# Reshaping an antibody interface with biotin carboxyl carrier protein

A single histidine, set in a loop beside strands bearing small and charged side chains, distinguished this site on the biotin carboxyl carrier protein of *Thermobifida fusca* acetyl-CoA carboxylase. The structures and binding effects described here, however plausible, were computed and never measured.

Target sequence: MPATRVITSPVSGHFYRRPKPDAPPFVEEGQRVEAGQTIGMVEAAKQFTEVKSVSSGTLAEFAVHDRQKLAEGDTIARIAEP

Starting antibody Fv: VH: QVQLQESGPGLVKPSETLSLTCTVSGGFGSIFFFNWGWIRQPPGKGLEWIGSIYQGGRTLYNPSLKSRVTISVDTSKNQFSLKMNSMTAADTAVYYCARLSEMVSPLIPGTPYYLFKYWGQGTLVTVSS VL: QSALTQPPSVSGAPGQRVAISCTGSSANIGAGSPVHWYQQLPRTAPKLLIYGGEYRASGVPDRFSGSQSGTSASLVITGLQPEDEADYFCQSKESSSGAQVFGTGTKVTVL

Here is the predicted structure of the unmutated complex.
């Protein structure tokens, strides 16, 4: 049975879907991701922490909006494993 | 991309049961792990939430329809279904299936909220003798 | 379950600003339940436009903005374009039951 993996925020801060305001998002819902692939960033105190997928699969759903404030441990995304 | 397609009869007689199925495709694996809903829209009128089925099988229905509605999932076919008993002319509407996205609330910590991000094309169901 | 109240219609000329209210109660918007907005073009399914009160869905132009306060929410369209002519619905949640509730709908007409 296929399963989902939950990707959570490593720190409290603000979530970003893109590396820079003018750049495309790291990934869109429905796109394939590889384990270790960066899917977003969280900014805290002007430090950026990359958010990486822990598994390969399809990015099924983002649970947070671009620039949304979130707490450490909050769900960022759900990955559907093959 | 997630794709949803409603299927079922376009015409239902009064007092009969409507049975609709939503087939889900797009490579996201089992629908068991996601949240799904049914919404309807009478011609020329607004949207009415019928009910939802959440991850794990818990259902919630519009109180005004609750006595007549059942939503279920068939994980082996990647389908979820709507049954609505005792149809009347007032039930004539376009019926939509949709996926509910579970979101982290920016307003109420620890309480998820749900929105309908992916919709089927809708299917018109007419209730007529 | 009560619908959220919206004006039946609003209109504006191209380039103008229109605003659509969505009025709920202490049991939904007033309890802090986020408001979402959907655009429905003729003969199509609704499309998510604004969610979580103020966040634009992917691909939505920044001339669309949402806000909520108290028991009400508002969708504002600035720089109105002919393609914005559509029906707009708000949505929220009854706080105690979790039941989903849509607004009555607003037809936007571009003059």
């Amino acid at each position: 049975m296929p399963a989902t993996r939950v990707i959570t925020s490593p720190v409290s801060g603000h979530f970003y879907r893109r590396p820079k305001p003018d750049a495309p998002p790291f990934v869109e819902e429905g796109q394939r991701v590889e384990a270790g692939q960066t899917i977003g960033m969280v900014e805290a105190a002007k430090q950026f922490t990359e958010v990486k997928s822990v598994s390969s699969g399809t990015l099924a759903e983002f649970a947070v909006h671009d620039r949304q404030k979130l707490a450490e441990g909050d769900t960022i995304a759900r990955i559907a494993e093959p | 991309q997630v794709q949803l397609q409603e299927s079922g009869p376009g015409l239902v007689k009064p007092s009969e049961t409507l049975s609709l199925t939503c087939t889900v495709s797009g490579g996201f694996g089992s629908i068991f792990f996601f949240n799904w809903g049914w919404i309807r829209q009478p011609p020329g009128k607004g949207l009415e939430w019928i009910g939802s089925i959440y991850q794990g099988g818990r259902t919630l229905y519009n109180p005004s329809l609750k006595s007549r509605v059942t939503i279920s999932v068939d994980t082996s076919k990647n389908q979820f279904s709507l049954k609505m008993n005792s149809m009347t002319a007032a039930d004539t509407a376009v019926y939509y299936c949709a996926r509910l996205s579970e979101m982290v609330s920016p307003l109420i910590p620890g309480t998820p909220y749900y929105l309908f991000k992916y919709w089927g094309q809708g299917t018109l169901v007419t209730v007529s003798s | 379950q009560s619908a959220l109240t919206q004006p039946p219609s609003v209109s504006g000329a191209p380039g103008q600003r229109v605003a659509i209210s969505c009025t709920g109660s202490s049991a939904n918007i007033g309890a802090g339940s986020p408001v979402h907005w959907y655009q429905q073009l003729p003969r199509t399914a609704p499309k998510l436009l604004i969610y979580g009160g103020e966040y634009r869905a992917s691909g939505v132009p920044d001339r669309f903005s949402g806000s909520q306060s108290g028991t009400s929410a508002s969708l504002v369209i600035t720089g109105l374009q002919p393609e914005d002519e559509a029906d707009y619905f708000c949505q929220s949640k009854e706080s105690s039951s979790g039941a989903q509730v849509f607004g009555t709908g607003t037809k936007v007409t571009v003059l």

Numbering runs sequentially along each chain. Binder residues are marked VH or VL, and unmarked residues belong to the target.

## Round 1

Proline in place of VH Arg99 accompanied alanine in place of VH Val104, both in CDR-H3. The arginine had bonded to Glu61 and the Ala60 backbone, while the valine lay against Val64 and Thr75. The changes were predicted to reduce affinity. Alanine kept the backbone hydrogen bonds to Ala63 and Gln68, so the lost salt bridge and packing were plausible causes.

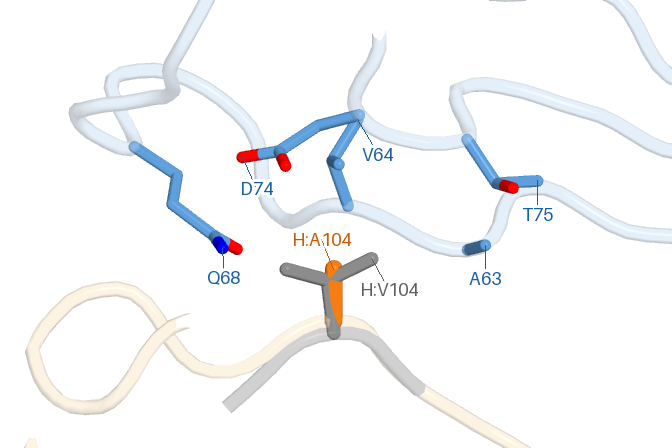
Alanine (orange) in place of VH Val104 (gray), with target Ala63, Val64, Gln68 and Thr75 (blue). Throughout, dashed lines are the polar contacts of just the one model drawn; only those that persist from model to model count as bonds in the text.

## Round 2

Histidine was tried in place of VH Tyr118, which hydrogen-bonded to Glu29, with proline in place of VL Arg56, near the like-charged Arg67. So altered, the modelled binder appeared to underperform the starting design. Neither new residue held a contact, and the lost bond may have outweighed any relief from repulsion.

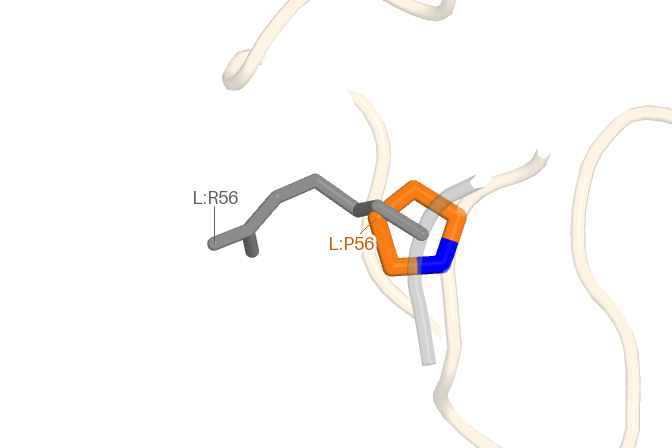
Proline in place of VL Arg56, with no target residue near enough to draw.

## Round 3

CDR-H1 received leucine in place of VH Phe28, which rested on Gly30, Thr58 and Ala60, and methionine in place of VH Ser30, which grazed Pro2. The modelled complex suggested tighter binding, and this design became the current lead. Leucine settled against Glu29, Gly30 and Ala60, while methionine found no steady partner. Although two hydrogen bonds lapsed elsewhere, VH Phe32 gained Pro2, VH Phe33 gained Ala80 and VH Gln55 bonded to Thr4, suggesting a better-seated loop.

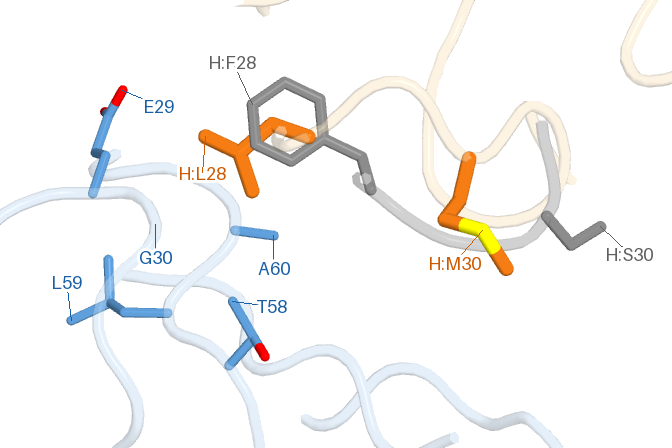
Leucine in place of VH Phe28 and methionine in place of VH Ser30 near Glu29, Gly30 and Ala60, with the old binder overlaid on the new pose.

## Round 4

Isoleucine in place of that new VH Leu28 was paired with glycine in place of VL Tyr55, a CDR-L2 residue lying against His65. The prediction was for lower affinity than the current lead's. Isoleucine left Glu29 and Gly30 for Thr58 and Ala80, and glycine scarcely reached His65. Either the different branching or the missing ring could have been responsible.

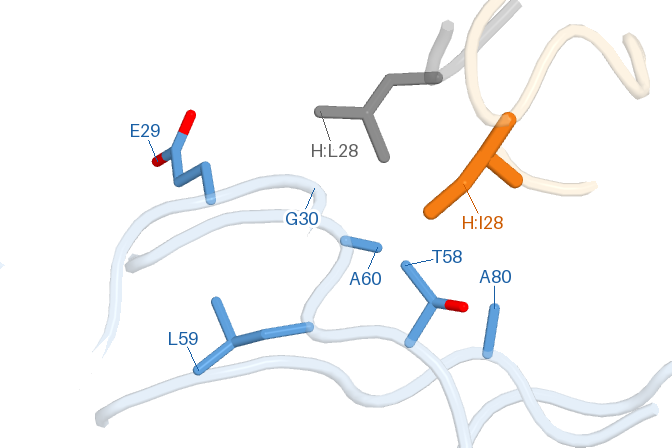
Isoleucine in place of VH Leu28, with Glu29, Gly30, Thr58, Ala60 and Ala80.

## Round 5

CDR-H3 took leucine in place of VH Ser101, which hydrogen-bonded to Glu61, and lysine in place of VH Gly110, which brushed Asp74. With both present, the binder was predicted to fall far below the current lead. No reliable pose emerged, so contacts could not explain the result.

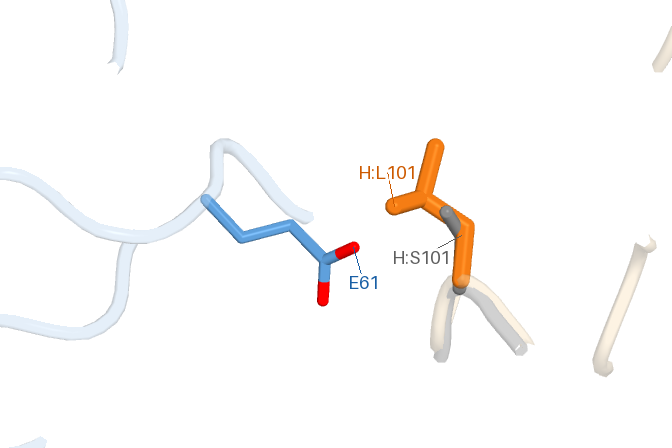
Leucine in place of VH Ser101 beside Glu61, with the variant overlaid on the earlier pose.

## Round 6

Arginine in place of VH Ser101 and histidine in place of VL Tyr55 altered partners of Glu61 and His65, respectively. Modelling suggested much looser binding. Histidine retained the His65 packing and added a hydrogen bond, while arginine reached Glu29 and the Phe62 backbone instead of Glu61. Despite its new salt bridge, the long side chain may have fitted poorly.

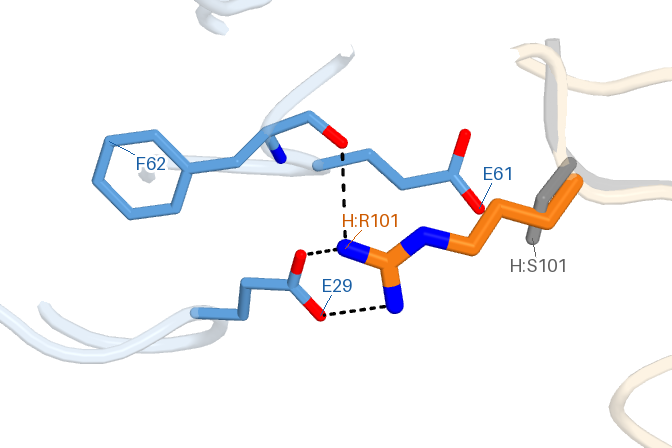
Arginine in place of VH Ser101, with Glu29, Glu61 and Phe62.

## Round 7

Tryptophan in place of VH Phe33, which covered Pro2, Ala3 and Ala80, came with tyrosine in place of VH Ser101, Glu61's partner. Computed affinity fell sharply. The pose shifted, tryptophan kept only Ala80, and tyrosine lay against Glu29 and Glu61. Both side chains may have been too bulky for the original arrangement.

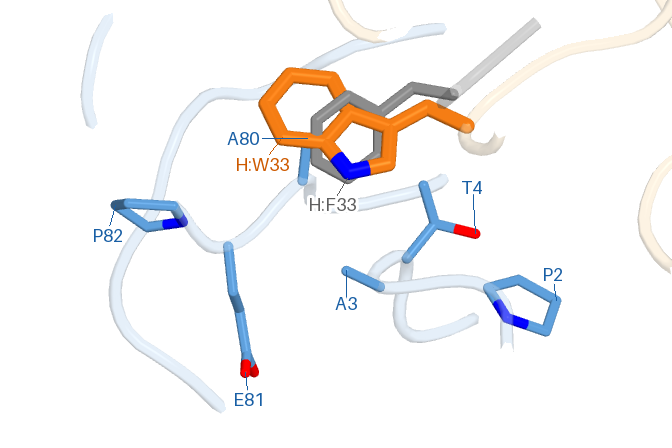
Tryptophan in place of VH Phe33, with Pro2, Ala3 and Ala80.

## Round 8

Tyrosine in place of VH Leu28 and isoleucine in place of VH Phe34 changed two residues touching Ala60. With these, the modelled binder trailed the current lead by a wide margin. Isoleucine contacted Ala60 and Glu61, but the pose moved and tyrosine merely skimmed Thr58, perhaps unable to occupy leucine's niche.

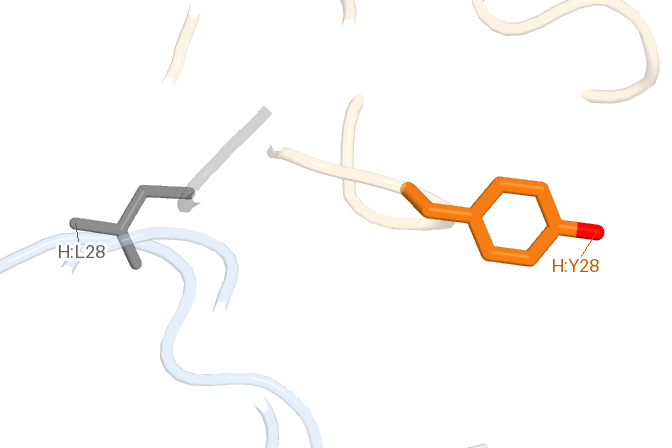
Tyrosine in place of VH Leu28, with the old binder overlaid on the new pose and no target residue within drawing range.

## Round 9

Methionine in place of VH Phe33, the ring over Pro2, Ala3 and Ala80, was combined with tyrosine in place of VH Lys117, which formed a salt bridge with Glu29. The calculation pointed to far weaker binding. Without a dependable pose, blaming the lost ring or charge remained conjecture.

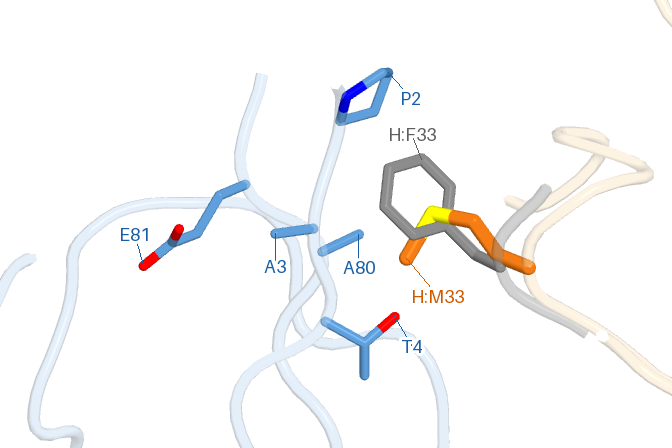
Methionine in place of VH Phe33, with Pro2, Ala3 and Ala80.

## Round 10

Isoleucine stood in place of VH Phe32, which touched Pro2, and tyrosine in place of VH Glu102, which paired with Arg78. The predicted effect was reduced affinity. Isoleucine kept Pro2, whereas tyrosine moved to Ala63 and Thr75, making the lost Arg78 contacts the likelier cause.

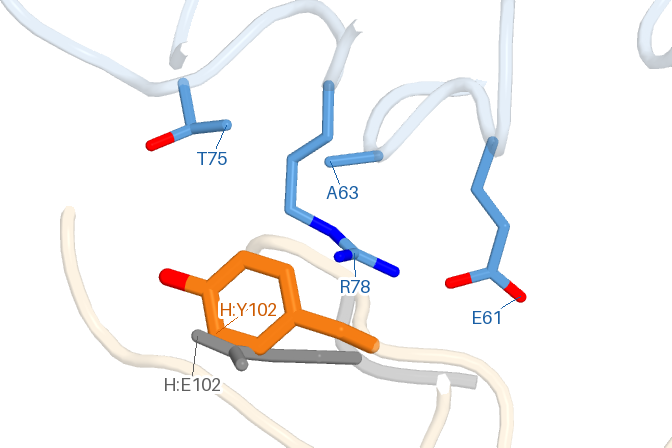
Tyrosine in place of VH Glu102, with Ala63, Thr75 and Arg78.

## Round 11

Asparagine in place of VH Gly110, barely in reach of Asp74, joined phenylalanine in place of VL Tyr55, against His65. With both changes, the modelled binder appeared to outbind the current lead, and succeeded it. The asparagine backbone bonded to Asp74, and phenylalanine touched Gln68 as well as His65. VH Glu102 lost its Arg78 salt bridge but gained a backbone bond to Glu61. The added contacts probably outweighed the losses, though neither change was tested alone.

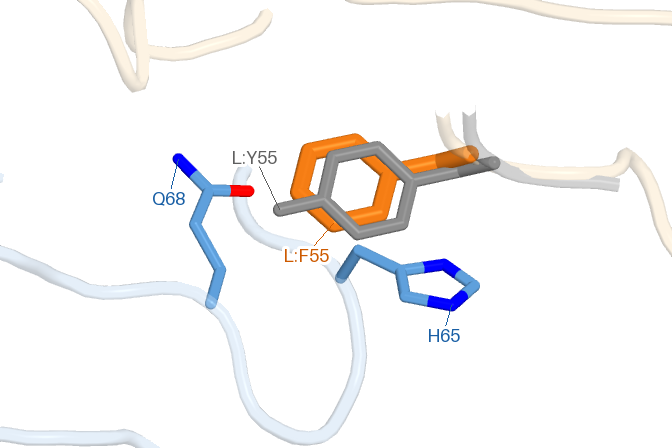
Phenylalanine in place of VL Tyr55, with His65 and Gln68.

## Round 12

Threonine was introduced in place of VH Phe33, still spanning Pro2, Ala3 and Ala80, and leucine in place of VH Pro109, which rested on Ala71. The modelled complex indicated much weaker binding than the current lead's. Threonine only grazed Thr4, leucine made no lasting contact, and the Asp74 bond vanished. Besides the lost packing, removing proline may have slackened CDR-H3.

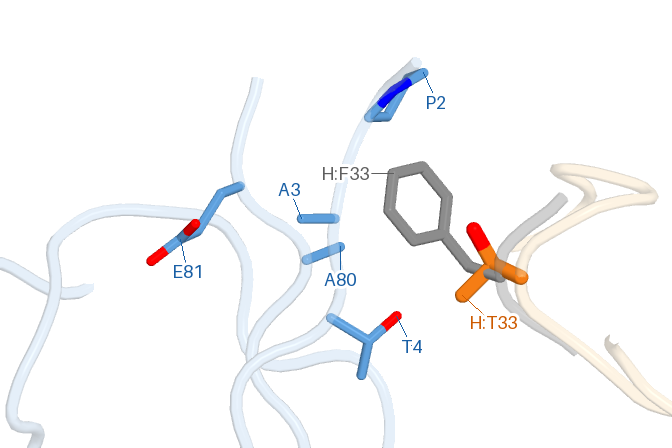
Threonine in place of VH Phe33, with Pro2, Ala3, Thr4 and Ala80.

## Round 13

Glycine in place of VH Ser101 and aspartate in place of framework VL Tyr51 changed hydrogen-bond partners of Glu61 and His65, respectively. Predicted affinity rose, and both changes were carried forward. Aspartate kept the His65 bond. Glycine hardly touched Glu61, but VH Lys117 gained a salt bridge to it and VH Met103 reached His65. Since every enlargement of VH Ser101 had accompanied a large setback, space there plausibly mattered more than its hydroxyl.

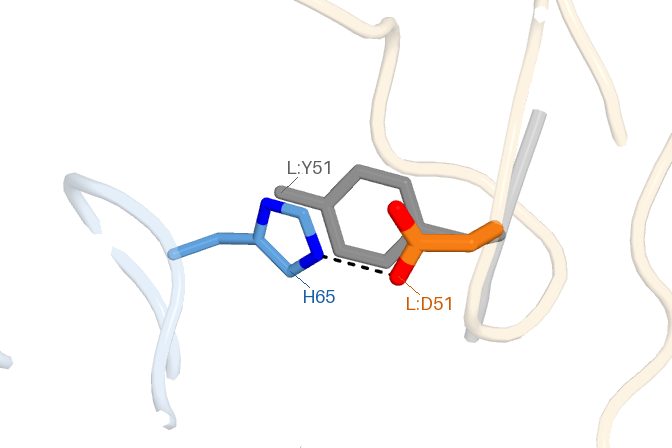
Aspartate in place of VL Tyr51, with His65.

## Round 14

Leucine in place of VH Phe33, whose contacts now included Glu81, accompanied lysine in place of VH Asn110, Asp74's partner. Carrying both, the binder was expected to underperform the current lead. Lysine preserved the Asp74 bond and added one to the Glu72 backbone, but leucine retained only Ala80, probably covering too little surface.

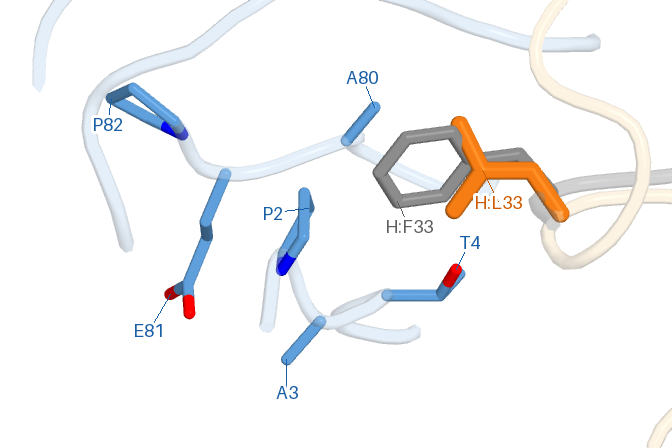
Leucine in place of VH Phe33, with Pro2, Ala3, Ala80 and Glu81.

## Round 15

Phenylalanine in place of VH Tyr113, which skimmed His65, came with leucine in place of VL Phe55, which contacted His65 and Gln68. The model suggested far looser binding. Phenylalanine held no contact, leucine lost Gln68, and VH Glu102 regained its Arg78 salt bridge but approached the like-charged Glu61. Reduced packing and repulsion may both have contributed.

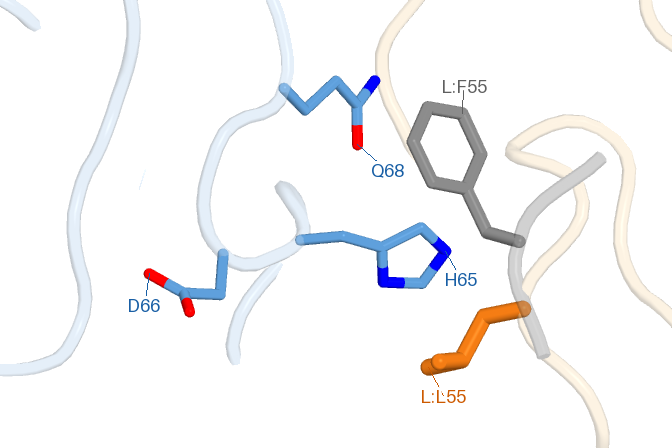
Leucine in place of VL Phe55, with His65, Asp66 and Gln68.

## What the predictions favored

The best design came from round 13, incorporated the changes of rounds 3 and 11, and was predicted to bind far better than the start.

Final sequences: VH: QVQLQESGPGLVKPSETLSLTCTVSGGLGMIFFFNWGWIRQPPGKGLEWIGSIYQGGRTLYNPSLKSRVTISVDTSKNQFSLKMNSMTAADTAVYYCARLGEMVSPLIPNTPYYLFKYWGQGTLVTVSS VL: QSALTQPPSVSGAPGQRVAISCTGSSANIGAGSPVHWYQQLPRTAPKLLIDGGEFRASGVPDRFSGSQSGTSASLVITGLQPEDEADYFCQSKESSSGAQVFGTGTKVTVL

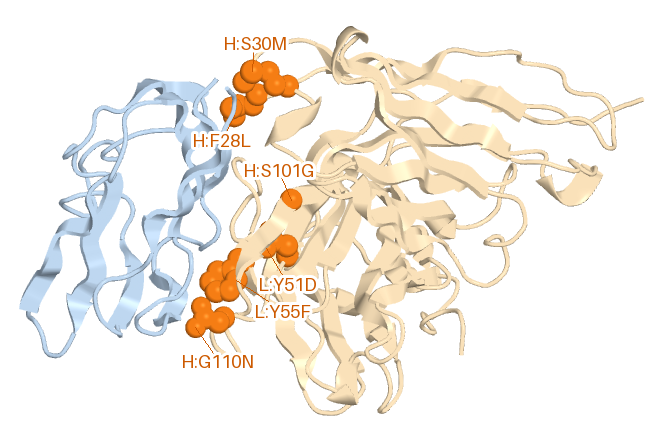
The final complex, with the target pale blue, the binder pale orange and changed side chains as orange spheres.

The predictions favored closely fitted hydrophobic residues in CDR-H1: VH Leu28 against Gly30 and Ala60, and VH Phe33 across Pro2, Ala3, Ala80 and Glu81. In CDR-H3 they favored basic VH Arg99 and VH Lys117 facing the acidic Glu29 and Glu61 patch, VH Glu102 beside Arg78, a tiny residue at VH 101, VH Pro109 on Ala71, and backbone bonds from VH Val104 and VH Asn110. His65 was best served by aromatic VL Phe55 and hydrogen-bonding VL Asp51.

They disfavored bulk at VH 101, replacing VH Phe33, removing the ring at VL 55 and stripping those CDR-H3 charges. Because changes always came in pairs, each single-position preference remained an inference.